A protein surface that mixes hydrophobic side chains with lysines poses a double problem: a partner must cover the nonpolar groups while leaving the charges in water or paired with something polar. The largely helical site on this bacterial SCP2 domain-containing protein was such a surface, and its partner was a 67-residue minibinder. All structures and binding effects described here were predicted rather than measured.

Target sequence: MAKLDVFSEAWCRAWEDKVKASKDFAVYNKGWQGDIGCVMLKDPAANVAEDQYLYLDFEDGVVNGIRMVDKETAENSKFVISGPYVRWKQVANRELDAVKGMMQGKLKLKGNLPYVVKYLKGVQESIRCLTEVDSKFPDD

Starting binder sequence: GIVVYLDPNSPDFLSDTLEALKKAKEEIDSSPNGEDLEVEFYFGDDPPVIFTPEQVDQAILFLASLQ

The two are predicted to dock like this:
């Protein structure tokens, strides 16, 4: 199967399918309430010409959706995580733990950080599922 | 249960969080019914977040690995 362009609808569907299939995620994310908006700030040098907005609709261990959205949808989420594209690529490649990044200020969180820490294994498992998607990053 | 207050603006927030979790763990371990204790974390003005003893253990292991 050809690599899937990051920020594409096909990429979102593939990632969503991997997380839905993860029994570990269902367990680790049990009890989670609140949608998640991700703001990936543009980096023209890395071929990311515009800010990108991702929406993660997780609820009580169930994946309701992973999709590319507009700015308003992402920024009105219960949890909003923002940062430069390079930080998000580091997260996706498991070079930066997302929760550690939030605690160190490498990613900015609008929302309750202890709540995110409570579900840290769920966050980590959702990213592990992304490593199973054959992703093509814009600056590859 | 056990109540923890964390300063969201502390330059030592990561280490303060780890130490608070370790203190909560000591109280859990020293209590006859420690497995039934819950830990309420207050972070600034946000509503408290409730951790179970297992979640405390998991958070300690994770944060300690970052040191």
């Amino acid at each position: 199967m050809a690599k899937l362009d990051v920020f594409s609808e096909a990429w979102c569907r593939a990632w969503e399918d991997k997380v839905k299939a993860s029994k570990d995620f269902a367990v680790y994310n049990k009890g989670w309430q609140g949608d998640i908006g991700c703001v990936m700030l543009k980096d023209p040098a890395a071929n990311v010409a515009e800010d990108q907005y991702l929406y993660l609709d997780f609820e009580d261990g169930v994946v309701n959706g992973i999709r590319m959205v507009d700015k308003e949808t992402a920024e009105n989420s219960k949890f909003v995580i923002s940062g430069p594209y390079v930080r998000w690529k580091q997260v996706a490649n498991r070079e930066l733990d997302a929760v550690k990044g939030m605690m160190q200020g490498k990613l900015k969180l609008k929302g309750n950080l202890p709540y995110v820490v409570k579900y840290l294994k769920g966050v980590q498992e959702s990213i592990r599922c992304l490593t199973e998607v054959d992703s093509k990053f814009p600056d590859d | 249960g056990i109540v923890v207050y964390l300063d969201p603006n502390s330059p030592d927030f990561l280490s303060d969080t780890l130490e608070a979790l370790k203190k909560a763990k000591e109280e859990i371990d020293s209590s006859p019914n420690g497995e039934d204790l819950e830990v309420e974390f207050y972070f600034g003005d946000d509503p408290p977040v409730i951790f179970t003893p297992e979640q405390v253990d998991q958070a300690i292991l994770f944060l300690a690995s970052l040191q």

In the starting model, the binder's first helix laid Phe13, Leu14 and Thr17 against target Met103. A binder loop carrying Phe43, Asp46 and Pro47 met target residues Asn112 to Pro114, and the third strand, with Val49, Ile50 and Phe51, ran past target Pro114 to Lys118. The binder's second helix, from Gln55 to Leu66, spanned target Lys118, Lys121, Leu120 and Lys100. This design was the initial running best.

## Round 1: L14V/E54K

Binder Leu14 rested on target Met103, while Glu54, in the second helix, had no lasting contact. Introducing L14V/E54K lowered predicted binding, and the starting design was kept. The variant could not be placed reliably on the target, so neither replacement could be singled out.

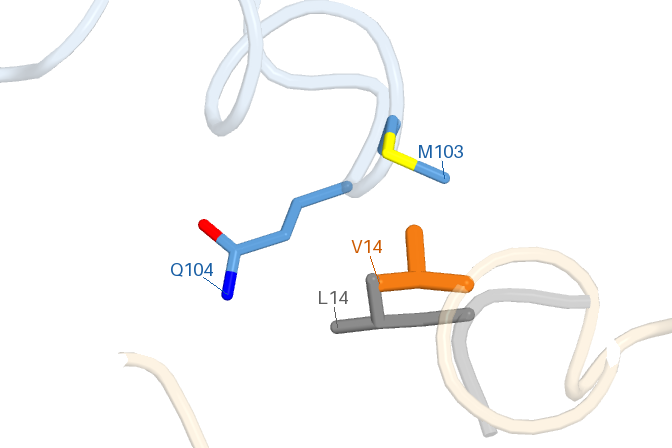
L14V is overlaid on the earlier pose near target Met103 and Gln104, with the old side chain gray, the new one orange and target residues blue. Dashes in these pictures mark polar contacts in a single prediction; the discussion ignores those that don't recur across predictions.

## Round 2: Q55R

Gln55, in the binder's second helix, lay against target Lys118. With Q55R, the modelled complex seemed more loosely bound, and the replacement was dropped. No dependable arrangement emerged, but repulsion between arginine and the lysine was a plausible cause.

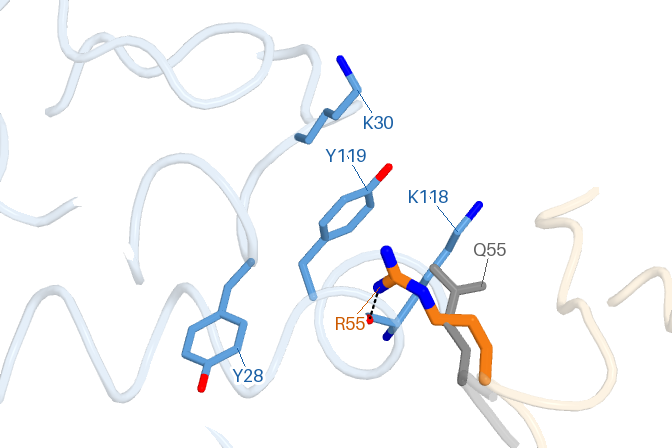
Q55R is shown with target Tyr28, Lys30, Lys118 and Tyr119.

## Round 3: V49L

The binder's strand residue Val49 nestled among target Pro114, Tyr115 and Lys118. Following V49L, the complex was predicted to be less stable, and valine stayed. The new contacts were uncertain. Leucine is also hydrophobic, so its greater length or weaker preference for a strand may have been the difficulty.

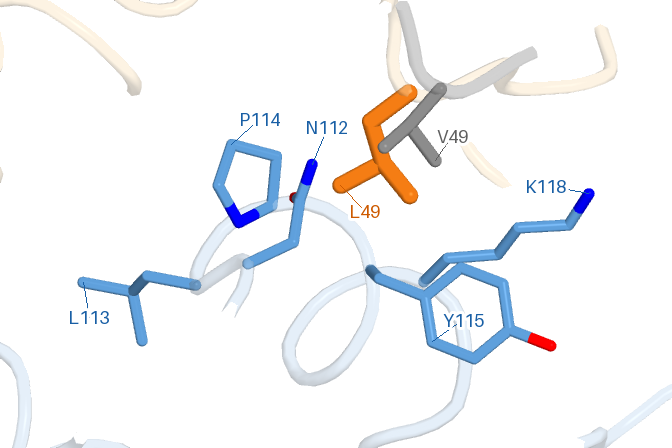
V49L is overlaid on the earlier pose beside target Pro114, Tyr115 and Lys118.

## Round 4: Q55Y

Binder Gln55, the neighbour of target Lys118, was exchanged for an aromatic residue. After Q55Y, the binder was expected to bind more loosely, and the running best stood. Its position on the target was ill defined, leaving no contacts to explain the loss.

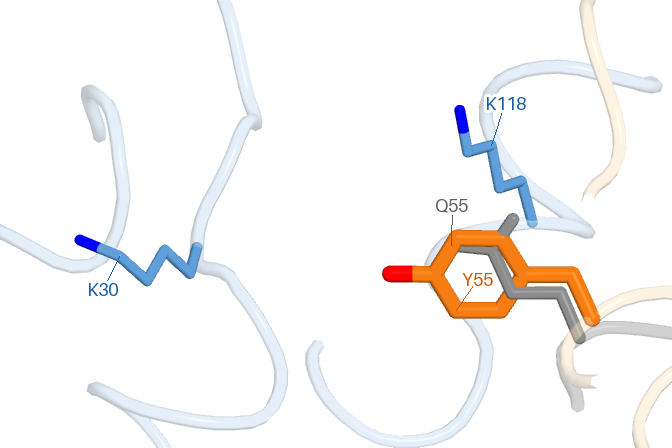
Q55Y is shown with target Lys30 and Lys118.

## Round 5: I50T/A59R/L66Y

The backbone of binder Ile50 hydrogen-bonded to target Lys118. In the second helix, Ala59 grazed target Val117 and Leu120, and Leu66 leaned on target Lys100. In the prediction, I50T/A59R/L66Y seemed to hurt binding and was discarded. No trustworthy complex resulted. A large, charged arginine may have crowded the hydrophobic patch, although its effect was not isolated.

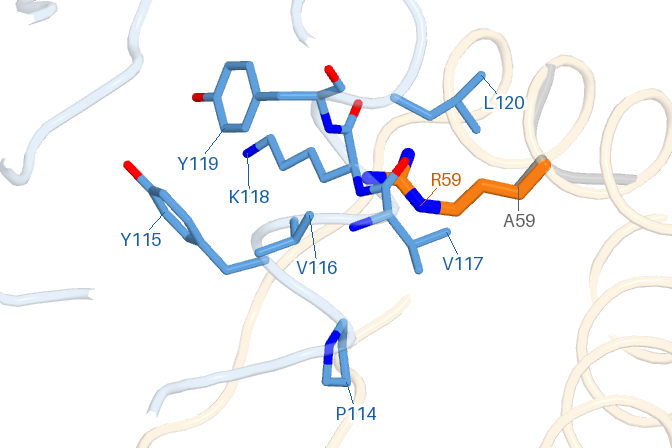
A59R is overlaid on the earlier pose beside the target stretch from Pro114 to Leu120.

## Round 6: V49D

Here an acid replaced binder Val49, which touched target Pro114, Tyr115 and Lys118. The V49D variant, set against the running best, was a weaker predicted binder and was rejected. Its placement was unresolved. Any attraction to the lysine probably failed to repay the loss of nonpolar contact.

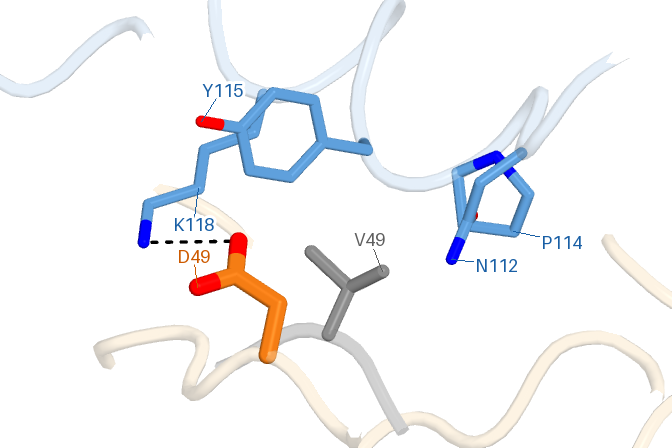
V49D is shown with target Asn112, Pro114, Tyr115 and Lys118.

## Round 7: L14G

This replacement removed the side chain that binder Leu14 held against target Met103. Introducing L14G raised predicted binding greatly, and the variant became the running best.

Gly14 only brushed target Met103 and Leu113, but contacts shifted elsewhere. Binder Phe43 met target Asn112, binder Asp46 hydrogen-bonded to that same residue, and binder Leu66 reached target Gln104. In exchange, the binder lost the Pro47 backbone bond to Asn112 and the contacts of Phe13 with Met103 and Phe62 with Val99. Removing bulk probably let the binder settle into a better overall fit.

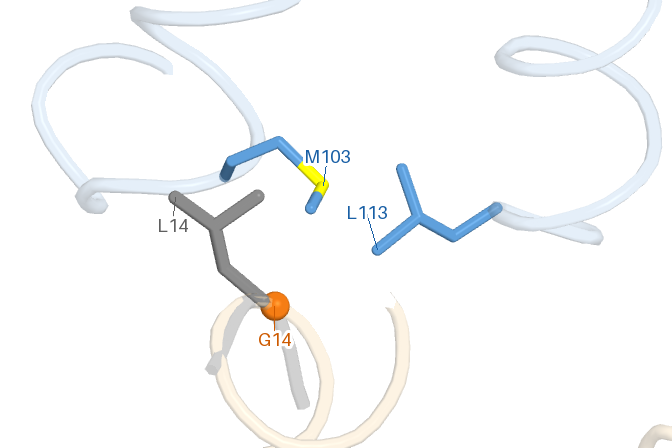
L14G is shown near target Met103 and Leu113, with the old binder overlaid on the new pose.

## Round 8: F43L/Q55E/S65N

Binder Phe43 covered target Asn112 and Pro114, Gln55 now only skimmed target Lys118, and Ser65, in the second helix, hydrogen-bonded to target Lys100. With F43L/Q55E/S65N, the modelled complex seemed about as tightly bound, and the set was not adopted. Glu55 formed a salt bridge with Lys118, but Leu43 lost Pro114 and Asn65 lacked the hydrogen bond. Gain and losses may have cancelled.

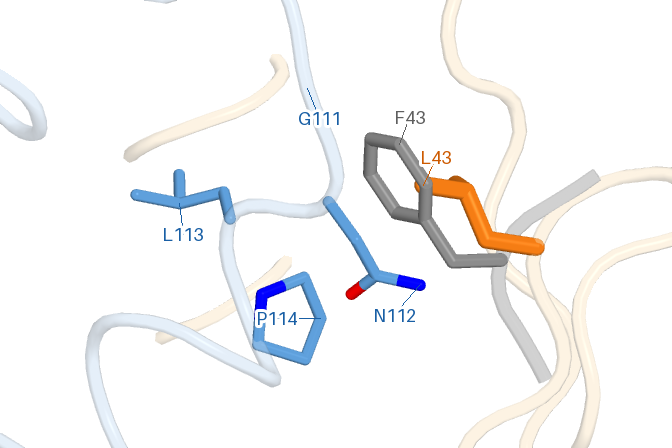
F43L is shown with target Gly111, Asn112, Leu113 and Pro114.

## Round 9: G14V/T17F/L61E

In the binder's first helix, Gly14 scarcely reached target Met103 and Leu113, while Thr17 lay on Met103. Leu61, in the second helix, had no persistent contact. Following G14V/T17F/L61E, the complex was computed to be more stable, and all three were carried forward.

Val14 rested on Met103, Phe17 covered target Pro114 and Val117, and Glu61 remained unengaged. Binder Phe13 gained Pro114 and Phe62 regained target Val99, while binder Phe41, Phe51 and Phe62 lost target Pro114, Val117 and Gln124, respectively. Burial of nonpolar surface under the new ring was a plausible, though unisolated, contribution. Valine at position 14 had also appeared in round 1, so its value probably depended on its company.

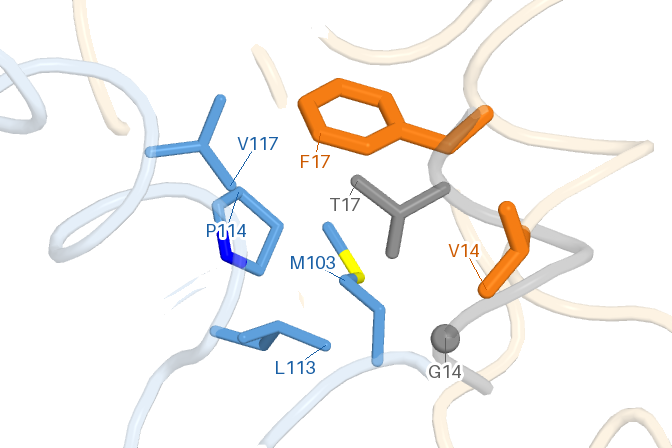
T17F and G14V are shown with target Met103, Leu113, Pro114 and Val117.

## Round 10: D46Q/F51E

Binder Asp46 hydrogen-bonded to target Asn112, and Phe51 pressed on target Pro114 and Lys118. After D46Q/F51E, the binder was predicted to bind far more loosely, and the pair was dropped. It sat differently on the target, with Gln46 touching Leu120 and hydrogen-bonding to Gln124, and Glu51 forming a salt bridge with Lys100. These new pairings apparently could not compensate for the original fit.

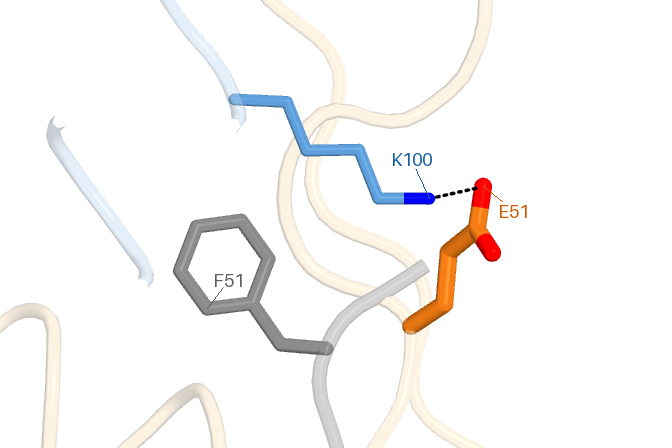
F51E is shown with target Lys100, with the old binder overlaid on the new pose.

## Round 11: V14P/F62L

Binder Val14 touched target Met103, while Phe62, in the second helix, spread over target Asp97, Val99, Lys100 and Leu120. As modelled, V14P/F62L seemed roughly neutral for binding, and the running best was unchanged. Pro14 kept Met103, Leu62 gave up only Lys100, and binder Phe51 recovered target Val117. Both new side chains were nonpolar and probably did much the same work as the old.

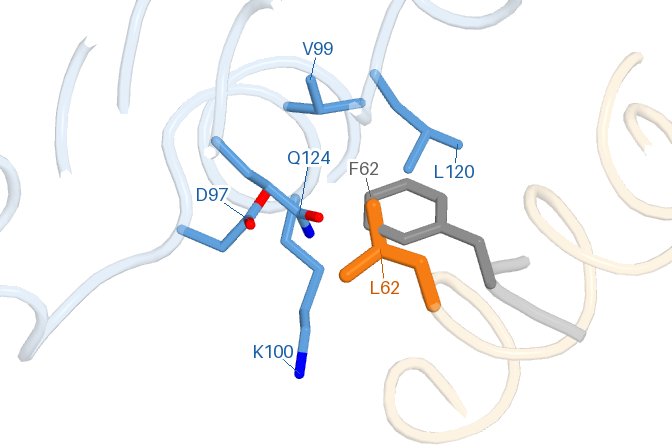
F62L is shown with target Asp97, Val99, Lys100, Leu120 and Gln124.

## Round 12: V14M/F43W/V49Q

Binder Val14 met target Met103, Phe43 met target Asn112 and Pro114, and Val49 met target Tyr115 and Lys118. The V14M/F43W/V49Q variant, set against the running best, was a far weaker predicted binder and was set aside. It found no convincing position. All three side chains had grown, so crowding was possible, as was a penalty for polarity at position 49.

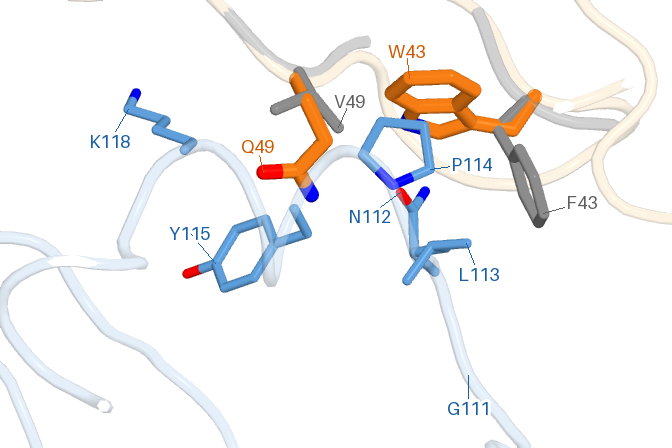
V49Q and F43W are overlaid on the earlier pose near target Asn112, Pro114, Tyr115 and Lys118.

## Round 13: Q55E/Q58Y

Binder Gln55 and Gln58, a helical turn apart, lay against target Lys118 and Lys121, respectively. Introducing Q55E/Q58Y raised predicted binding, and this design became the running best.

Glu55 kept its contact with Lys118 and added a salt bridge. Tyr58 lay along target Leu120 and Lys121 and hydrogen-bonded to the backbone of Lys118. Binder Phe51 also gained target Val117, and Phe62 gained target Met103. Complementary charge and a ring with a polar tip probably suited this mixed surface, but their shares could not be separated.

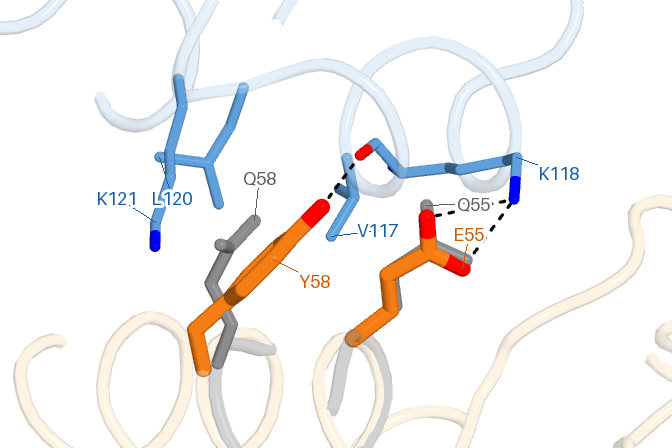
Q58Y and Q55E are shown with target Val117, Lys118, Leu120 and Lys121.

## Round 14: V49L/I50Q

Binder Val49 sat among target Pro114, Tyr115 and Lys118, and Ile50 bonded to that lysine through its backbone. With V49L/I50Q, the modelled complex seemed far more loosely bound, and neither was kept. Both positions retained their contacts, yet binder Phe13, Phe43 and Phe51 lost target Leu113, Asn112 and Pro114, respectively. The two original beta-branched residues, which favor strands, may have supported the surrounding interface.

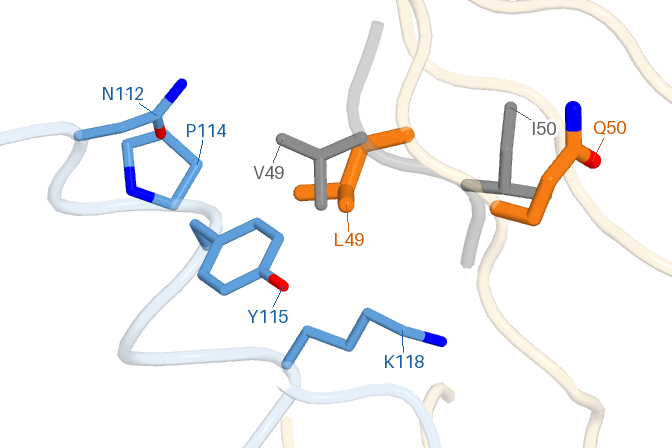
V49L and I50Q are shown with target Asn112, Pro114, Tyr115 and Lys118.

## Round 15: V14E/E19D/F51Y

Binder Val14 rested on target Met103, Glu19 in the same helix had no regular partner, and Phe51 covered target Pro114, Val117 and Lys118. Following V14E/E19D/F51Y, the complex was predicted to be much less stable, and the running best stood.

Glu14 left Met103 for a salt bridge with target Lys100 and a hydrogen bond to target Gln104. Tyr51 kept only Pro114, while binder Glu55 lost its packing against Lys118 and Tyr58 its bond to that backbone. Added polarity at two hydrophobic contacts may have pulled the interface out of alignment.

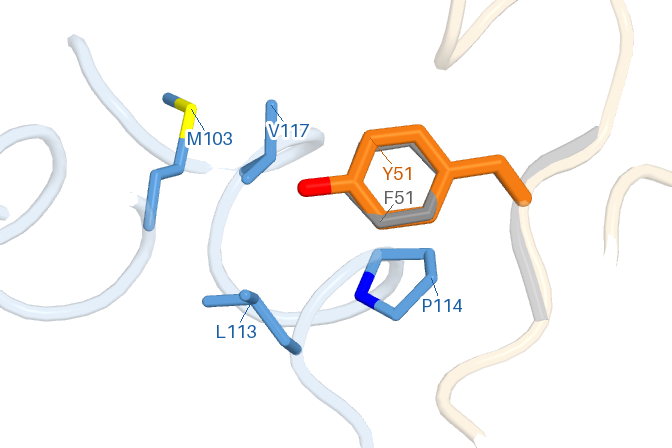
F51Y is shown near target Met103, Leu113, Pro114 and Val117, with the old binder overlaid on the new pose.

## Round 16: V49Q

Binder Val49, still against target Pro114, Tyr115 and Lys118, was replaced alone. After V49Q, the binder was expected to bind far more loosely, and valine was retained. No reliable geometry emerged, but a long, polar side chain presumably fitted poorly. This replacement might by itself have accounted for the loss in round 12.

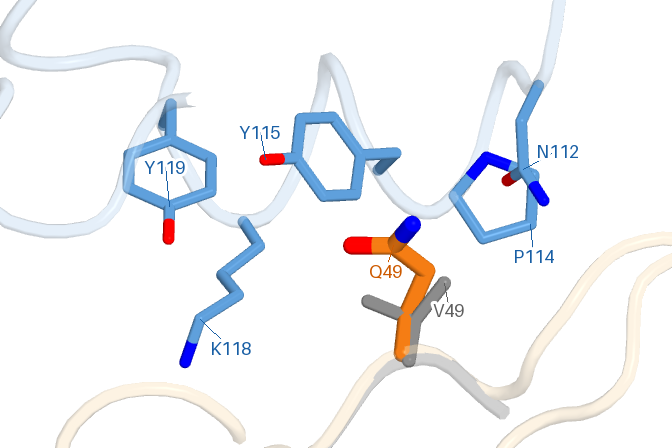
V49Q is overlaid on the earlier pose near target Pro114, Tyr115, Lys118 and Tyr119.

## What the predictions favored

The best design came from round 13 and was predicted to bind far better than the start, with a confidently modelled interface. It carried L14V/T17F/Q55E/Q58Y/L61E.

Final binder sequence: GIVVYLDPNSPDFVSDFLEALKKAKEEIDSSPNGEDLEVEFYFGDDPPVIFTPEEVDYAIEFLASLQ

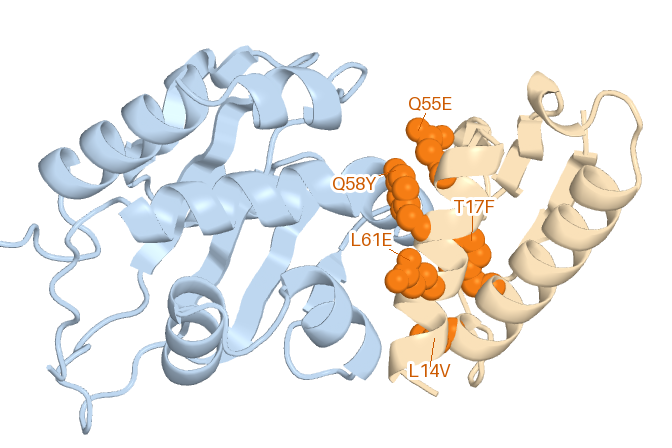
The whole final complex shows the target in pale blue and the binder in pale orange, with side chains that differ from the start as orange spheres.

The predictions favored a nonpolar centre. Binder Phe13, Phe17, Phe43 and Phe51 gathered around target Pro114, with Phe17 and Phe51 also covering Val117, while binder Val14, Phe62, Leu63 and Leu66 surrounded target Met103. Position 14 did best with compact, uncharged residues, and position 62 accepted leucine alongside Pro14. Binder position 49 called for valine, since leucine, aspartate and glutamine each lowered predicted binding alone.

Around that centre, the favored design matched polar groups individually: binder Asp46 to target Asn112, Ser65 to target Lys100, and Glu55, Tyr58 and the Ile50 backbone to target Lys118. The predictions argued against arginine or tyrosine at position 55 and, less directly, against polar replacements at 50 and 51 or a large charge at 59. Variants that gained a salt bridge while surrendering nonpolar contacts brought no predicted benefit, whereas the favored design added its salt bridge with the hydrophobic centre intact.